A tyrosine sat on an exposed strand of our target, offering a partner both its aromatic ring and its backbone. The target was a SWIM-type domain-containing protein from Culicinae, and the partner was a minibinder of 91 residues. Every structure and outcome you will meet here was computed, and none was measured in an assay.

The target sequence: MEKVSVSLGQVLDYVGDSVRPLREGQNVFDSGHIVCIGYNQKTPDYLRLAAYVLQSSHPSDIPHELELKIGTDYRKWLLKCSCKAGTARCKHIVACLLHLCQ

The starting binder: GVSVDVEERVEKENGRIILYGKVTIILERKGKRREQEFDSTAYEEDGLLRIHINFVVEFDDSEELKIVAEEVLKYRRRAARRYYREVKKEQ

Co-folded model of the target and the binder:
Amino acid sequence: MEKVSVSLGQVLDYVGDSVRPLREGQNVFDSGHIVCIGYNQKTPDYLRLAAYVLQSSHPSDIPHELELKIGTDYRKWLLKCSCKAGTARCKHIVACLLHLCQ
Amino acid sequence: GVSVDVEERVEKENGRIILYGKVTIILERKGKRREQEFDSTAYEEDGLLRIHINFVVEFDDSEELKIVAEEVLKYRRRAARRYYREVKKEQ
């Protein structure tokens, strides 16, 4: 059976030299703030996923929505979050990647 | 429609209370039936209740995932209420 997966090494490569997104993403994951992650397309080449993650400062508010397209090459990952962070390496995305490593 | 089945058990481990849950969500939508099962673990750490749910579900479209997310949020509130009820029993 052939399938795409996420390794911790890929997550580390994705975040690169920046420790902060990794630390903050780990905190989001450890806090249990991922509401759900699901996939609606699996092929040998990629996964399409969506997720809902609680807002850290306002967990009673509407969760953030994420869209993830994940293939074998982390450089081609397309990762989006509805949060106001201006970077592609936001903590909500990293939390979901860490969850997917398991 | 949607239906939810919940099996919970309370354990005391190393002096702390842990609530384990097995939640089954059954979705019947657009002539299709999907059954999704997830495990949850709830415990208090540093004065905060942490609720972990750790599997990936399959869905047909974004509305289906949204329905699942809403049911998971309802479960989280139920689990929080159950957890603190059990804590009160141990006082």

In the starting model, the backbones of binder V57 and F59 paired with the target strand carrying I37 and that tyrosine, Y39. The binder's first helix covered target V35, C36, A50, Y52 and P63, while its fourth strand met target D30, S31 and G32. Each candidate was made from the best design so far, the parent sequence, and compared with it.

We begin with R76T, which was predicted to bind far less avidly than the parent sequence. The arginine had reached from the binder's helix to hydrogen-bond with the backbone of target G32. With threonine, no reliable placement of the binder emerged. A plausible reading was that so short a side chain could not span the gap.

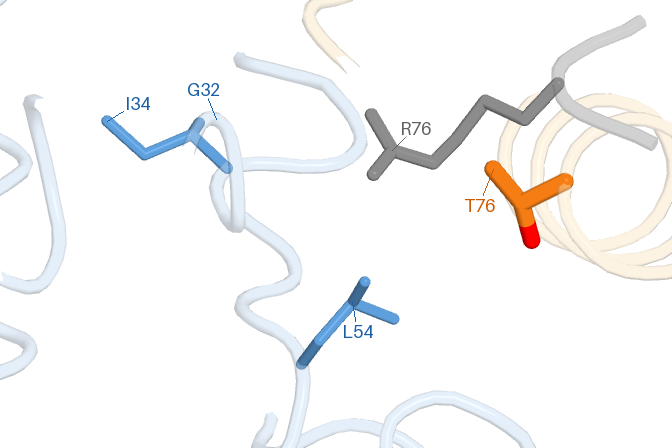
R76T near target G32, I34 and L54, with the old side chain in gray, the new one in orange and target residues in blue. These views use one predicted model apiece and draw its polar contacts as dashes; the description keeps to bonds found in a majority of the models.

The candidate with K66L underperformed the parent sequence in predicted binding. This helix lysine had only grazed target Y52, whereas leucine settled against the ring. You might have expected that hydrophobic contact to help, and the contacts alone did not explain the decline.

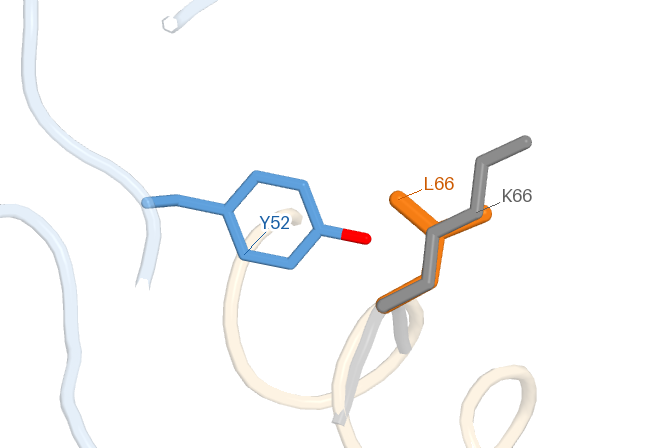
K66L beside target Y52.

Next came V56A, and the computed outcome for binding was a decline. Valine, on the binder's fifth strand, had rested against target I37 and Y39, and alanine scarcely reached either. The edit probably gave up both hydrophobic coverage and a branched side chain well suited to a strand.

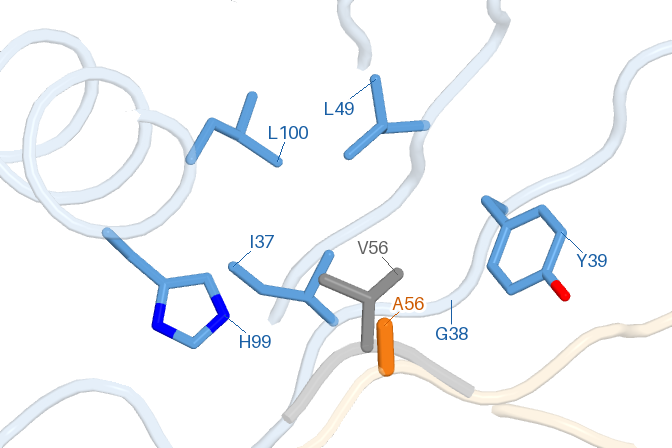
V56A among target I37, G38, Y39, L49, H99 and L100.

The R50Y+A69L candidate was expected to show much weaker binding than the parent sequence. Binder R50, on the fourth strand, had hydrogen-bonded to target S31, and A69, on the helix, had nestled against target Y52. The edited binder found no dependable position on the target, and either edit, or both, could have been responsible.

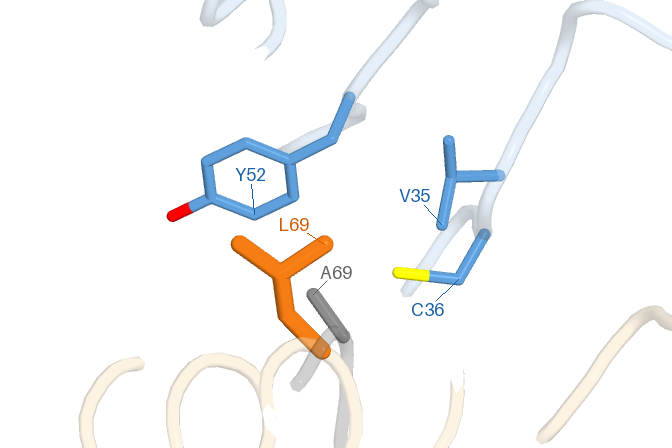
A69L with target V35, C36 and Y52.

With F59T, the binder was modelled as binding much less avidly than the parent sequence. This loop residue kept its backbone hydrogen bond to target Y39 but no longer covered target G38. Binder L65 picked up contact with that glycine, while binder H52 lost its hold on target D30. Glycine leaves room for a broad ring, and threonine was probably too small to fill it.

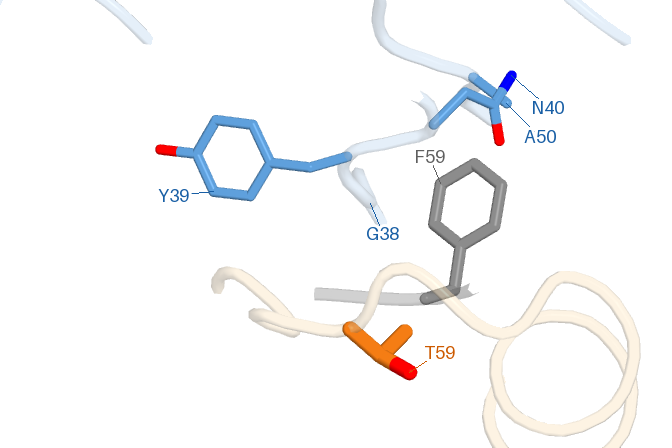
F59T facing target G38, Y39, N40 and A50.

The binder with L65Y+L73W fell short of the parent sequence in predicted affinity. Yet both helix positions gained contacts. The tyrosine hydrogen-bonded to the backbones of target C36 and A50 and reached G38, while the tryptophan added target D61 and I62 to its neighbors V35 and P63. Fitting in the larger rings may have carried a cost, but neither edit was tested alone.

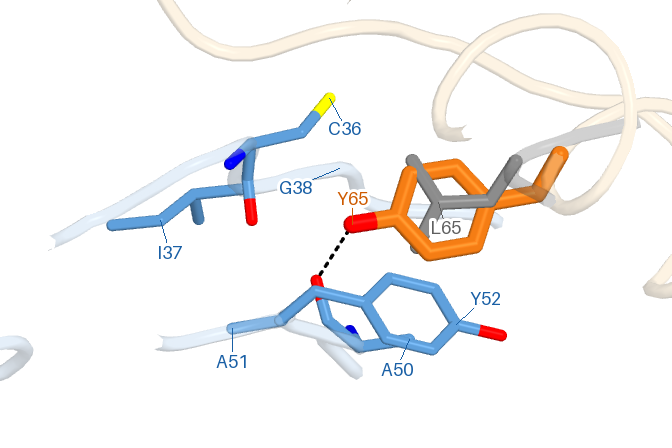
L65Y surrounded by target C36, G38, A50 and Y52.

Another pair followed, E58F+R76Y, and the computed result was a steep decline in binding. Binder E58, on the fifth strand, had leaned on target Y39, and R76 had bonded to the backbone of target G32. No trustworthy arrangement of the complex remained. That echoed R76T, although this candidate could not separate its two edits.

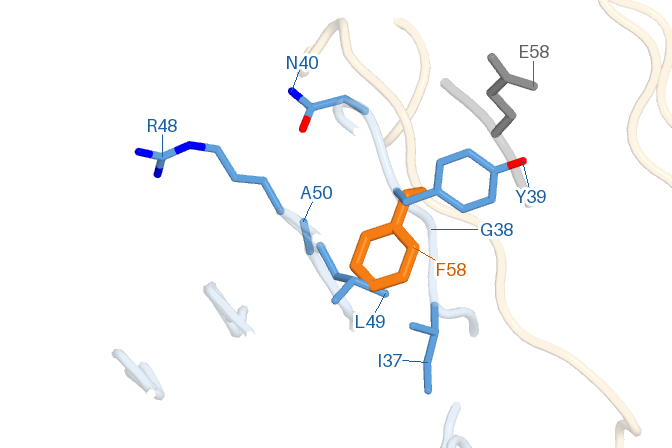
E58F laid onto the earlier design's pose, near target I37, G38, Y39, N40 and R48.

The E58Q candidate was expected to show binding on par with the parent sequence. Glutamine stayed against target Y39 and added a hydrogen bond to it. The negative charge therefore seemed dispensable when a polar side chain of similar shape took its place. The edit was not carried forward.

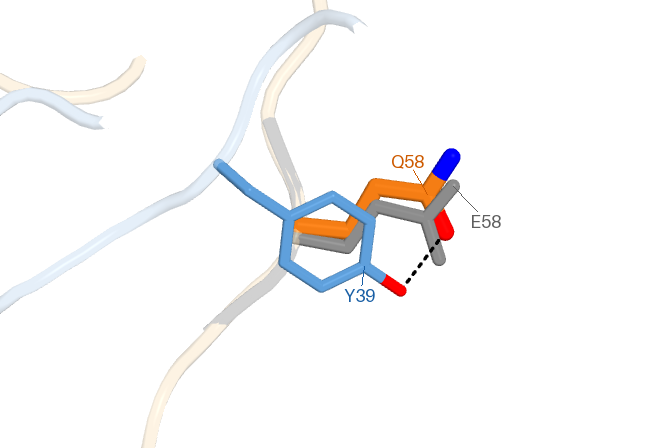
E58Q next to target Y39.

The binder with R76A was predicted to hold the target far less avidly than the parent sequence. A methyl group cannot reproduce the arginine's hydrogen bond to target G32, and again the binder could not be placed with any certainty. Since alanine suits a helix well, the likelier trouble was the loss of a long hydrogen-bond donor.

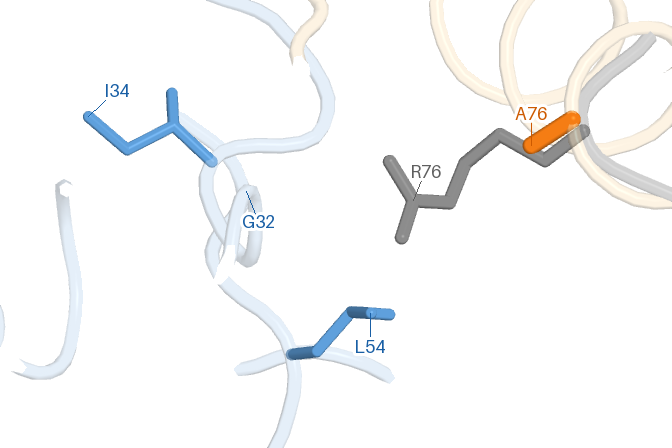
R76A laid onto the earlier design's pose, with target G32, I34 and L54.

The candidate with A69K outbound the parent sequence in the prediction. Alanine had touched target Y52, and lysine kept that contact while extending to target C36. Remember that lysine has a long hydrocarbon stem, which could plausibly lie across these residues while its charged tip stayed in water. This candidate became the parent sequence.

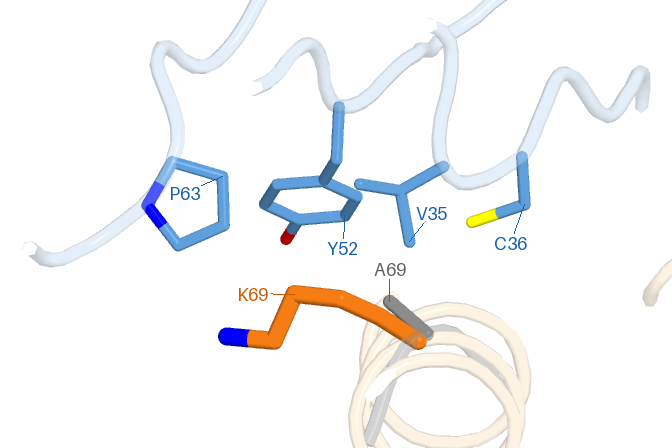
A69K with target V35, C36, Y52 and P63.

On that background came K66E, and the modelled outcome for binding was a decline. Glutamate formed a hydrogen bond to target Y52, which the lysine had only brushed. So both replacements here engaged that tyrosine more closely, and both fared worse. Perhaps the positive charge was useful on a binder helix already rich in glutamates.

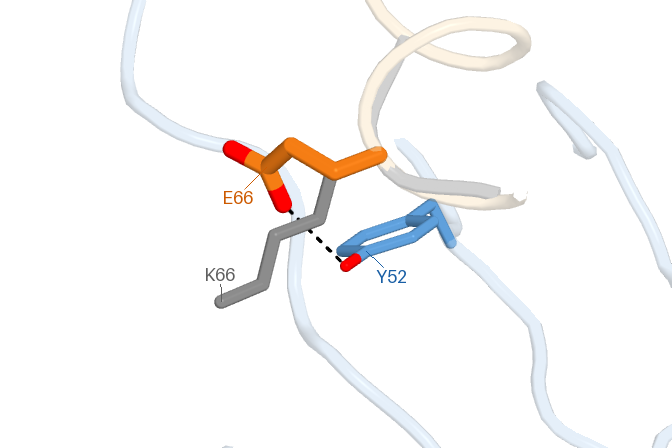
K66E beside target Y52.

The I51V+V57T candidate was expected to show stronger binding than the parent sequence. Binder position 51, on the fourth strand, still only skimmed target S31 and G32, and position 57, on the fifth, kept its backbone bonds to target I37 and Y39. Nearby, binder F55 traded contact with target C36 for a backbone hydrogen bond to target I37. Longer strand pairing may have explained the gain, though neither edit could be credited alone. Both joined the parent sequence.

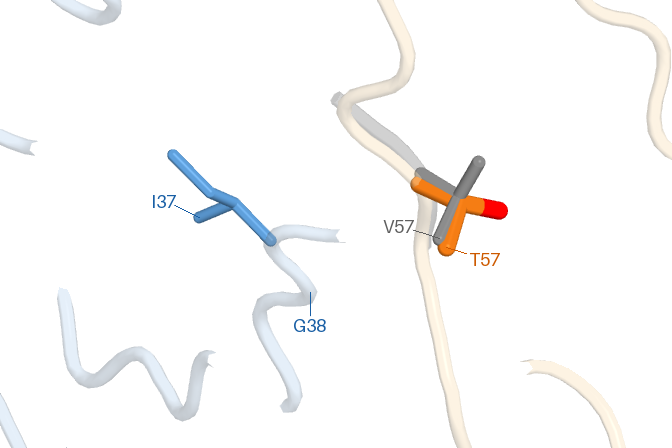
V57T alongside target I37 and G38.

With F59S+D60S, the binder was predicted to bind far less avidly than the parent sequence. By now the ring of binder F59 lay against target G38, Y39, N40 and A50, while its loop neighbor D60 hardly met the target. The serines made only glancing contact, and the binder shifted. Binder T57 lost its backbone bond to target Y39, and binder N54 let go of target H99. Given F59T, the missing ring was the likelier cause.

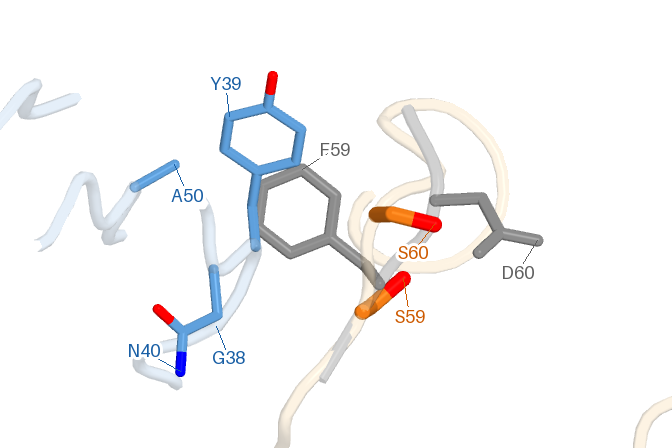
F59S+D60S facing target G38, Y39, N40 and A50.

The candidate with N54D trailed the parent sequence in computed affinity. Asparagine, on the binder's fourth strand, had rested on target H99 and hydrogen-bonded to it, but aspartate made little contact. Binder F55 also lost its backbone bond to target I37, although binder V56 regained target Y39. An amide can donate a hydrogen bond and a carboxylate cannot, which may have mattered to this histidine.

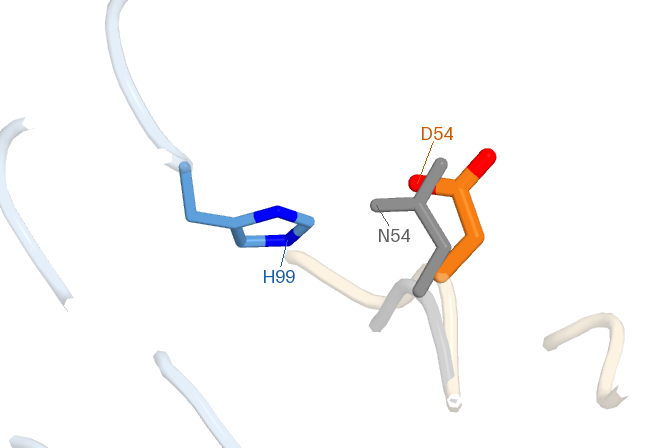
N54D opposite target H99.

Then the binder received S62E, and the predicted outcome was a drop in binding. This helix serine had no consistent partner on the target. Glutamate put a negative charge close to target E67, and elsewhere the hydrogen bond from binder N54 to target H99 disappeared. Repulsion between the two acids was a reasonable explanation.

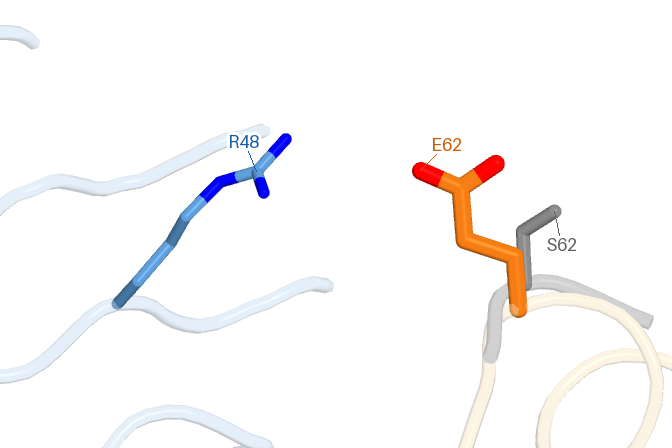
S62E near target R48.

The candidate with E58F alone was expected to show much weaker binding than the parent sequence. Phenylalanine lay against target Y39 as glutamate had, but binder N54 lost both its hydrogen bond and its close fit to target H99. Set beside E58Q, this suggested a preference for a flexible polar side chain, although the local contacts did not reveal why.

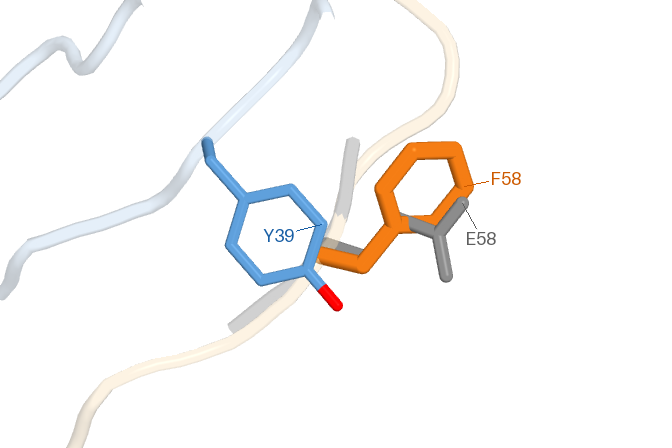
E58F next to target Y39.

The binder with F55N+L65D was modelled as binding far less avidly than the parent sequence. Binder F55, in a loop, had made the backbone bond to target I37, and L65, on the helix, had covered target G38, A50 and Y52. No convincing complex was obtained. Burying a charge on that patch would probably be costly, but losing the phenylalanine could also have contributed.

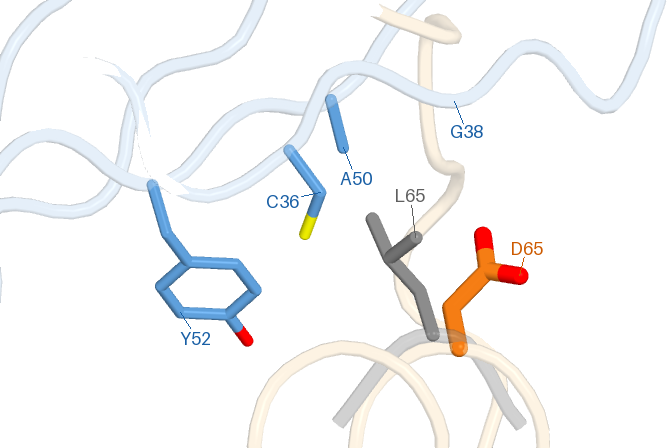
L65D laid onto the earlier design's pose, with target C36, G38, A50 and Y52.

The best design overall thus carried I51V+V57T+A69K. It was predicted to bind more strongly than the starting binder, and its interface was modelled with confidence.

Its sequence: GVSVDVEERVEKENGRIILYGKVTIILERKGKRREQEFDSTAYEEDGLLRVHINFVTEFDDSEELKIVKEEVLKYRRRAARRYYREVKKEQ

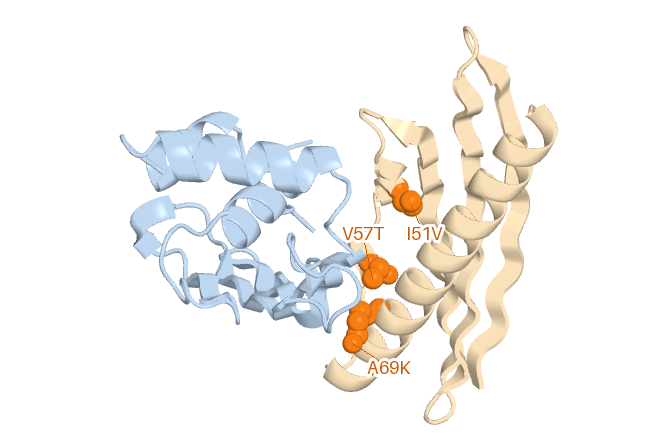
The whole final complex, with the target in pale blue, the binder in pale orange and the side chains of I51V+V57T+A69K as orange spheres.

So what did this target want from a binder? The predictions favored backbone pairing with target I37 and Y39 through binder positions 55, 57 and 59, with threonine at 57 accompanied by valine at 51. Along that edge of the binder they favored valine over alanine at 56, glutamate or glutamine at 58, and a phenylalanine ring at 59 covering target G38. On the helix they favored leucine at 65 and lysine at 66 and 69, with V72 and L73 providing hydrophobic contact to target V35. Polar anchors completed the interface: binder R76 to the backbone of target G32, N54 to target H99, and the less well tested R50 and H52 to target S31 and D30.

The predictions ran most strongly against shortening binder R76, removing the ring at 59, putting phenylalanine at 58, and the pairs R50Y+A69L and F55N+L65D. They also disfavored acids at binder positions 54, 62 and 66, and larger aromatics at 65 and 73 together, where extra contacts came with weaker predicted binding.